# Reading the interface of a minibinder for Gp24

The target is tail assembly protein Gp24 from Mycobacterium phage L5.

Target sequence: MTNVFTIDAFREEVKKKYAPVLIGLSDDVTVELKPLLKLGQKAREAVVEVFKEFADIPDLEEDDDDELVDEYSLQVCDIIAKAFRLIATKPKKLIAALDEEPDPRIRAELYAAVLNTWKRETQLGEAAPSPS

Starting binder sequence: SNEAAEFLMWMVDFLYFYIEQLVVAMVEIEEAEEEDEGEDEEEREAKIEEYLALIAKLKAKIERLEAKIEALQ

Predicted structure:
């Protein structure tokens, strides 16, 4: 009984791997982020190329002042915004909502939280099930 | 200083994820070579070499960031 697989079960499995990540901006506005599996090969390559810019962000030093940390934070926002333009259905609305936060470090945390949610949901299809 | 450590930890976590995506991208390039028989073989090989160099650079960056996180604790 539990060993019988149905086409409906396979369909639901596939739908989870391709399901968009939903980000609510307000009561009436939702932005979708395409999971990696829904991106075609060329779109995935474009995302990979955007993330290359993280390698060029200078390392933070222990004695860096707040202004320099703010500059690094804004660079992180810029890179993630480029990724959102490739993966989001309404990237301008998403970016505008995130940019309402005036503090560069909090803004970067918001950008990172959205991207981490997308990352986590994308990885769910890759994780091997663990019996427990 | 706690905020700096959290930023660095986020960056390290994301860089590990990015390395995984580079590995996937290289596998997809190799699979396309088997199918495509196309004129772009040299470009594919150059891209793989680029990604391997990038992975090495990212691993070195991760090591530096992990050392800074340790110093901030």
């Amino acid at each position: 009984m539990t060993n019988v697989f149905t086409i409906d079960a396979f369909r639901e499995e596939v739908k989870k791997k391709y399901a968009p990540v939903l980000i609510g901006l307000s009561d009436d506005v939702t932005v979708e982020l395409k999971p990696l599996l829904k991106l075609g090969q060329k779109a995935r390559e474009a995302v990979v190329e955007v993330f290359k810019e993280f390698a060029d962000i200078p390392d933070l030093e222990e004695d860096d002042d707040d202004e320099l940390v703010d500059e690094y934070s804004l660079q992180v926002c810029d890179i993630i915004a480029k990724a959102f333009r490739l993966i989001a259905t309404k990237p301008k609305k998403l970016i505008a909502a995130l940019d309402e936060e005036p503090d560069p470090r909090i803004r970067a945390e918001l950008y990172a939280a959205v991207l981490n949610t997308w990352k986590r949901e994308t990885q769910l299809g890759e994780a091997a099930p663990s019996p427990s | 200083s706690n905020e700096a450590a959290e930023f660095l930890m986020w960056m390290v976590d994301f860089l590990y994820f990015y390395i995984e995506q580079l590995v996937v991208a290289m596998v997809e390039i190799e699979e396309a070579e088997e199918e495509d028989e196309g004129e772009d073989e040299e470009e594919r090989e150059a891209k793989i070499e680029e990604y391997l160099a990038l992975i090495a650079k990212l691993k070195a960056k991760i090591e530096r960031l992990e050392a800074k996180i340790e110093a901030l604790q």

All structures and binding changes here are computed by a model, and none is measured.

## The two binder helices

Q: Round 1 swaps Glu20 to His in binder helix 1, where the glutamate only grazes target Gln123. What happens to binding?

A: Predicted binding is about the same, so the starting design stays. His20 rests against target Ala128 and binder Tyr16 reaches target Pro131, while binder Glu28 loses its salt bridge to target Arg44. The gains and the loss may cancel.

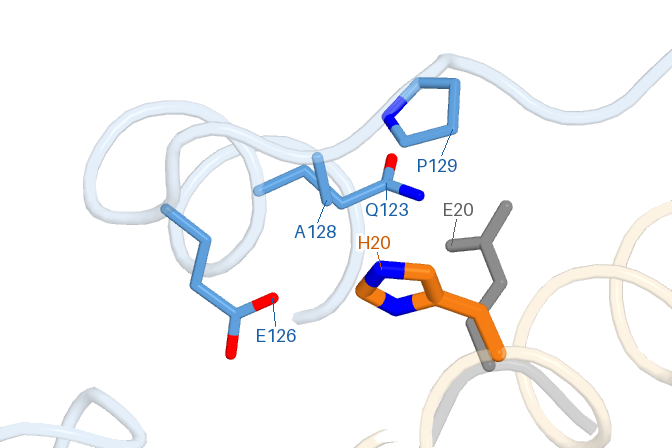
Glu20 to His, with the old side chain in gray, the new one in orange, and target Gln123, Glu126, Ala128 and Pro129 in blue. Throughout, dashed lines are the polar contacts of just the one model drawn; some don't hold up in repeat predictions, and the text doesn't count them.

Q: Binder Leu58, in helix 2, sits against target Ala55. How does Leu58 to Phe fare in round 2?

A: Computed binding goes down sharply, and leucine is kept. The ring touches target Phe54 as well as Ala55, but the binder shifts, and its Trp10 loses target Phe54 and Ile80. The ring may be too bulky for this spot.

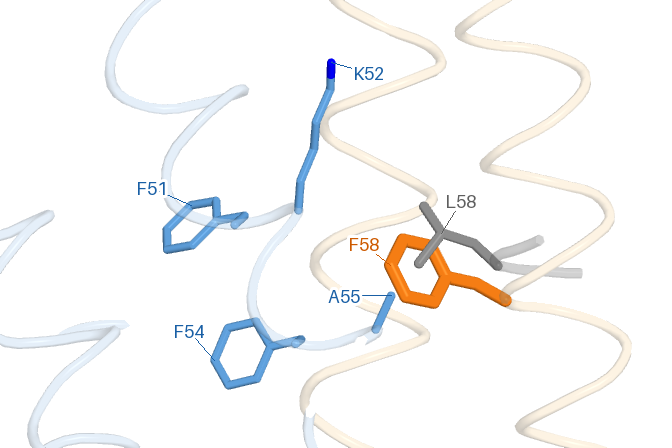
Leu58 to Phe, beside target Phe51, Lys52, Phe54 and Ala55.

Q: Round 3 tries Phe14 to Leu in helix 1, where the ring nestles among target Phe51, Phe54 and Leu115. What follows?

A: Predicted binding is far weaker, and the swap is dropped. The model cannot place this binder reliably, so its contacts are unknown. Leucine probably fills the hydrophobic pocket less fully than a flat aromatic ring.

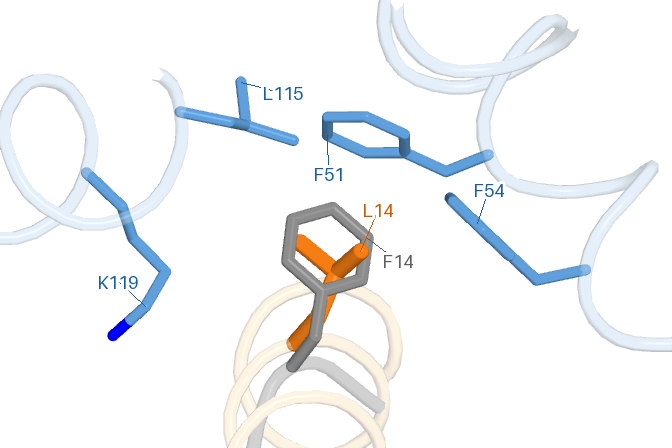
Phe14 to Leu, with target Phe51, Phe54, Leu115 and Lys119.

## The target's acidic loop

Q: Near the end of helix 2, binder Leu72 just brushes target Glu62. What does Leu72 to Arg do in round 4?

A: Computed binding hardly moves, and leucine stays. Arg72 forms a salt bridge with Glu62, while binder Lys68 trades a hydrogen bond to the backbone of target Leu60 for a salt bridge with target Asp59. Charge pairs at an edge may add little because water competes for them.

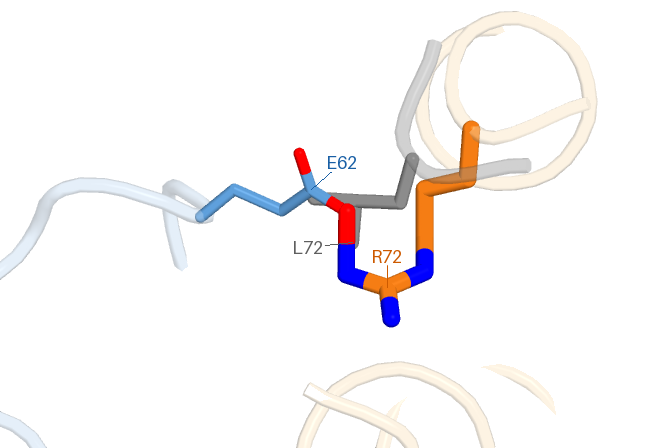
Leu72 to Arg, next to target Glu62.

Q: Binder Leu8, in helix 1, has no consistent partner on the target. What comes of Leu8 to Ile in round 5?

A: Predicted binding is essentially unchanged, so the swap is left behind. Ile8 meets target Leu60, Glu61 and Glu62, but binder Lys68 loses its hydrogen bond to Leu60, and binder Glu3 sits near the like-charged target Asp66. These costs may offset the added packing.

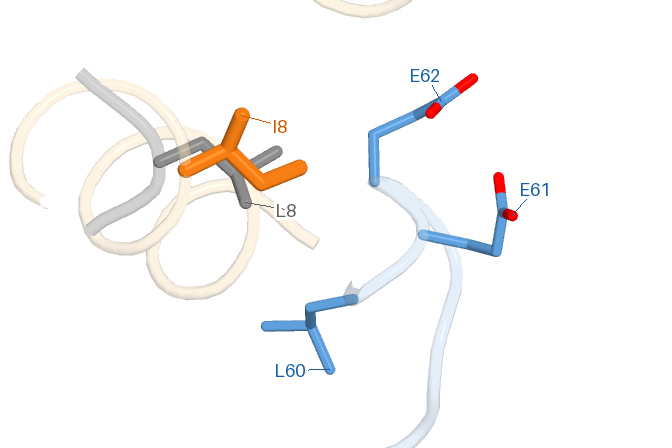
Leu8 to Ile, alongside target Leu60, Glu61 and Glu62.

## The target's helical face

Q: Round 6 swaps binder Phe14 to Tyr, adding a hydroxyl to the ring that contacts target Phe51, Phe54 and Leu115. How does binding respond?

A: The variant is predicted to bind far more weakly, and Phe14 remains. No trustworthy bound arrangement emerges. A likely cause is that the hydroxyl finds neither room nor a polar partner in the pocket.

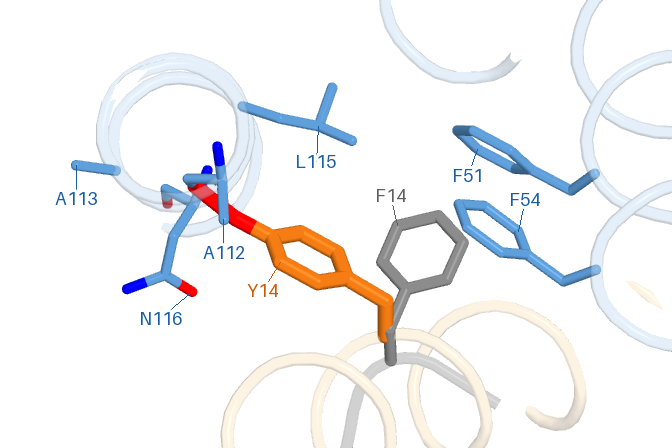
Phe14 to Tyr, among target residues including Phe51, Phe54, Ala112 and Leu115.

Q: In helix 2, binder Tyr51 hydrogen-bonds to target Glu49. What is the effect of Tyr51 to Trp in round 7?

A: Computed binding stays about level, and tyrosine is retained. Trp51 preserves the hydrogen bond and adds contact with target Glu45 and Val48. Binder Lys57 and Lys68 each give up an interaction, which may balance the gain.

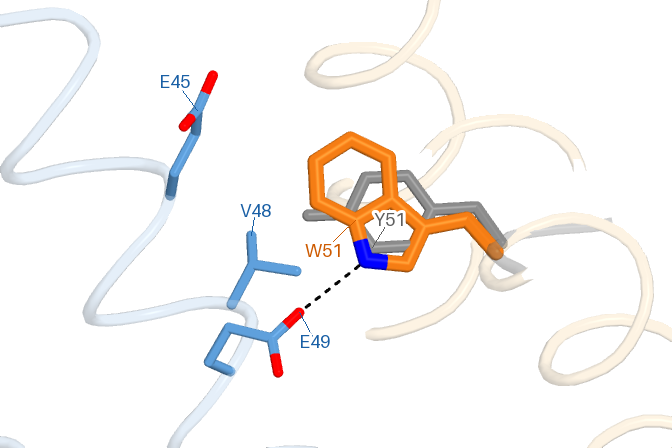
Tyr51 to Trp, with target Glu45, Val48 and Glu49.

Q: Binder Tyr18, in helix 1, lies against target Val48, Phe51 and Lys52 and hydrogen-bonds to the backbone of Val48 and Lys52. What does round 8's Tyr18 to Arg bring?

A: It is predicted to weaken binding and is not kept. The binder docks differently, with Arg18 pairing with target Asp59 and hydrogen-bonding to the backbone of target Phe54 and Ile57. A flexible, charged chain apparently cannot replace a ring that both packs and bonds.

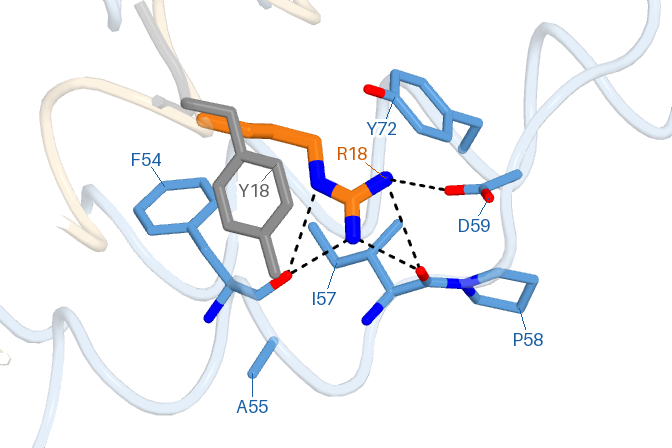
Tyr18 to Arg, with the old binder laid onto the new pose, near target Phe54, Ile57 and Asp59.

Q: Round 9 makes the swap Ala25 to Val in helix 1, where alanine has no lasting contact with the target. What is the result?

A: Predicted binding is stronger, making this the best design so far. Val25 reaches target Arg44 and Val48, and binder Glu20 gains a hydrogen bond to target Gln123. The extra methyl groups plausibly fill a gap.

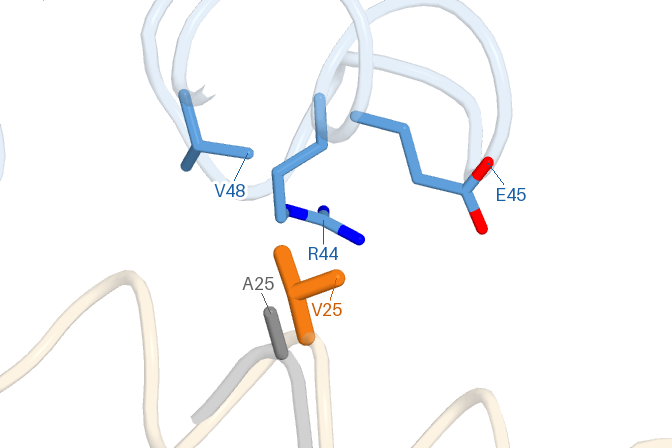
Ala25 to Val, beside target Arg44, Glu45 and Val48.

Q: With Val25 carried forward, round 10 tries Phe17 to Tyr in helix 1. The old ring touches target Trp118, Lys119 and Gln123. Does binding change?

A: Computed binding is much the same, so the swap is set aside. Tyr17 holds on to Lys119 and Gln123 but not Trp118. Its hydroxyl makes no evident hydrogen bond to the target and seems merely tolerated.

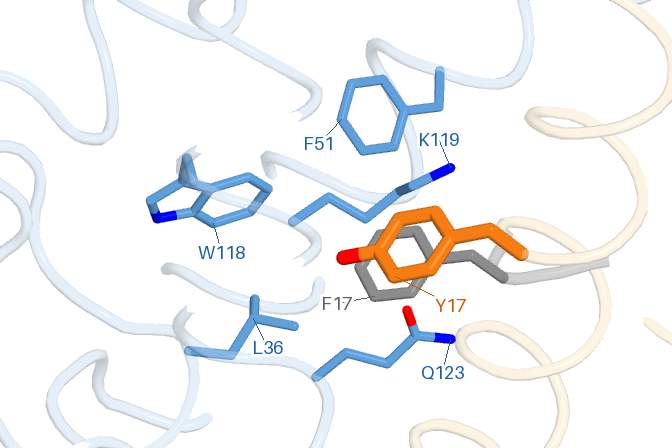
Phe17 to Tyr, with target Leu36, Phe51, Trp118, Lys119 and Gln123.

Q: Round 11 applies Leu58 to Phe to the Val25 design, whose helix 2 leucine still contacts target Ala55. How does it go?

A: The swap is predicted to weaken binding greatly and is discarded. Phe58 again touches target Phe54 and Ala55, while binder Val25 loses target Val48 and binder Lys57 loses its salt bridge to target Asp56. In both backgrounds, the ring appears to disturb the fit elsewhere.

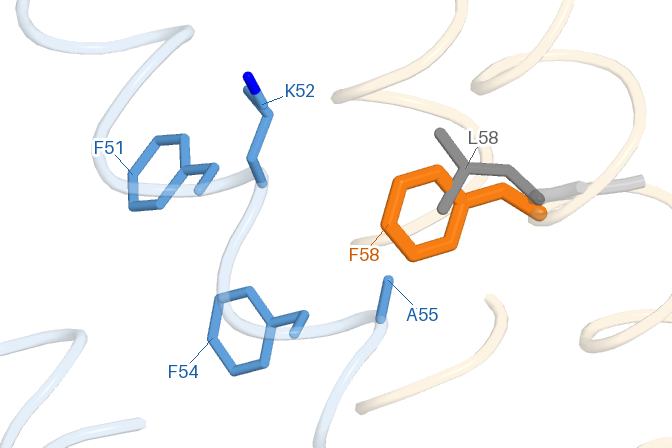
Leu58 to Phe, shown with target Phe51, Lys52, Phe54 and Ala55.

Q: Binder Phe17 still lies against target Trp118, Lys119 and Gln123. What happens with Phe17 to Trp in round 12?

A: Computed binding goes up slightly, and Trp17 joins Val25 in the best design so far. The indole keeps Trp118 and Lys119 and exchanges Gln123 for target Leu36 and Phe51. It probably covers more hydrophobic surface than phenylalanine or tyrosine can.

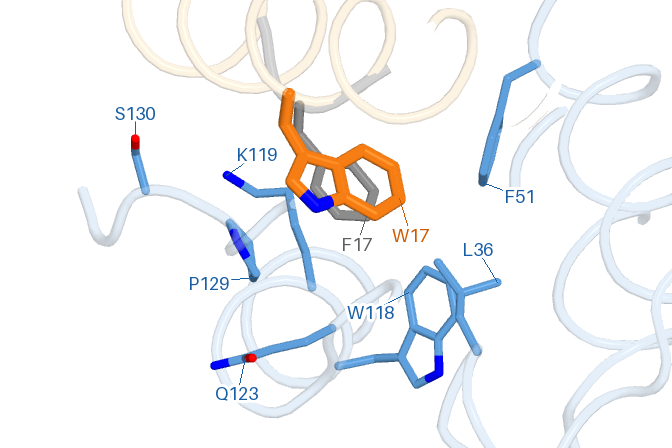
Phe17 to Trp, among target residues including Leu36, Phe51, Trp118 and Lys119.

## The binder's N-terminal end

Q: Binder Ala4, early in helix 1, makes no regular contact with the target. How does Ala4 to Ile fare in round 13?

A: This variant is predicted to bind more tightly and becomes the best design so far. Ile4 leans on target Leu60 and Glu62, and binder Glu3 gains a salt bridge to target Arg105. The larger nonpolar side chain likely reaches loop surface that alanine cannot.

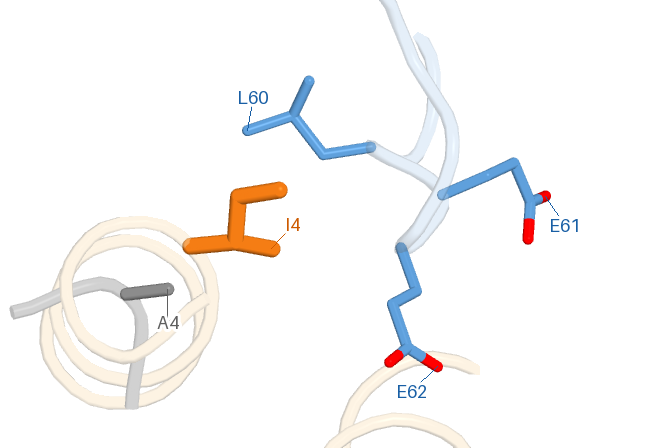
Ala4 to Ile, next to target Leu60, Glu61 and Glu62.

Q: Round 14 swaps Glu3 to Gln in helix 1, where the glutamate pairs with target Arg105. What does the model predict?

A: Predicted binding shows no clear change, and Glu3 stays. Gln3 lies against Arg105 and hydrogen-bonds to it, which suggests that a neutral polar group serves about as well as a charge.

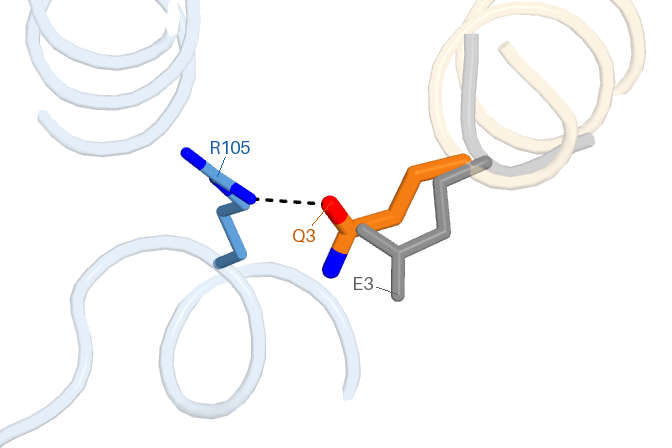
Glu3 to Gln, beside target Arg105.

## The whole interface

The overall best design combines Ala4 to Ile, Phe17 to Trp and Ala25 to Val. It is predicted to bind far more tightly than the starting binder, with a confidently modelled interface.

Final binder sequence: SNEIAEFLMWMVDFLYWYIEQLVVVMVEIEEAEEEDEGEDEEEREAKIEEYLALIAKLKAKIERLEAKIEALQ

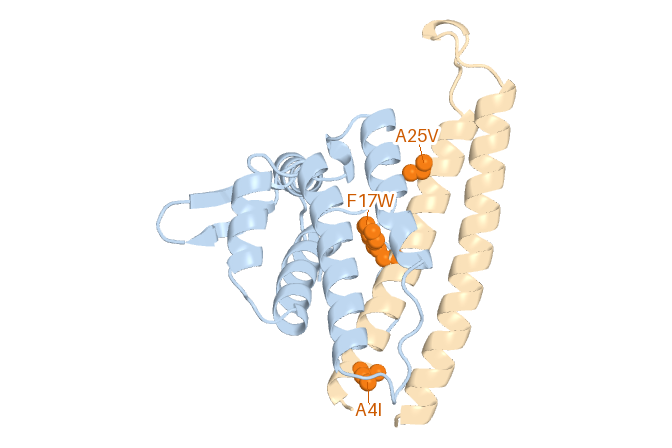
The final complex, with the target in pale blue, the binder in pale orange, and side chains that differ from the start as orange spheres.

The predictions favor an aromatic face on binder helix 1: phenylalanine at 14 for the pocket of target Phe51, Phe54 and Leu115, tyrosine at 18 for packing and backbone hydrogen bonding, and, by a small margin, tryptophan at 17. Binder Phe7, Trp10 and Met11 extend this hydrophobic face but are untested.

At the flanks, they favor branched nonpolar residues over alanine, with isoleucine at binder position 4 and valine at 25. Val25 has no steady target contact in the final model, so contacts only partly explain its benefit.

Helix 2 offers lysines and arginine to the target's acidic residues, though another charge at binder position 72 brings no predicted gain. The predictions favor keeping binder Leu58 opposite target Ala55, and avoiding phenylalanine there, leucine or tyrosine at 14, and arginine at 18.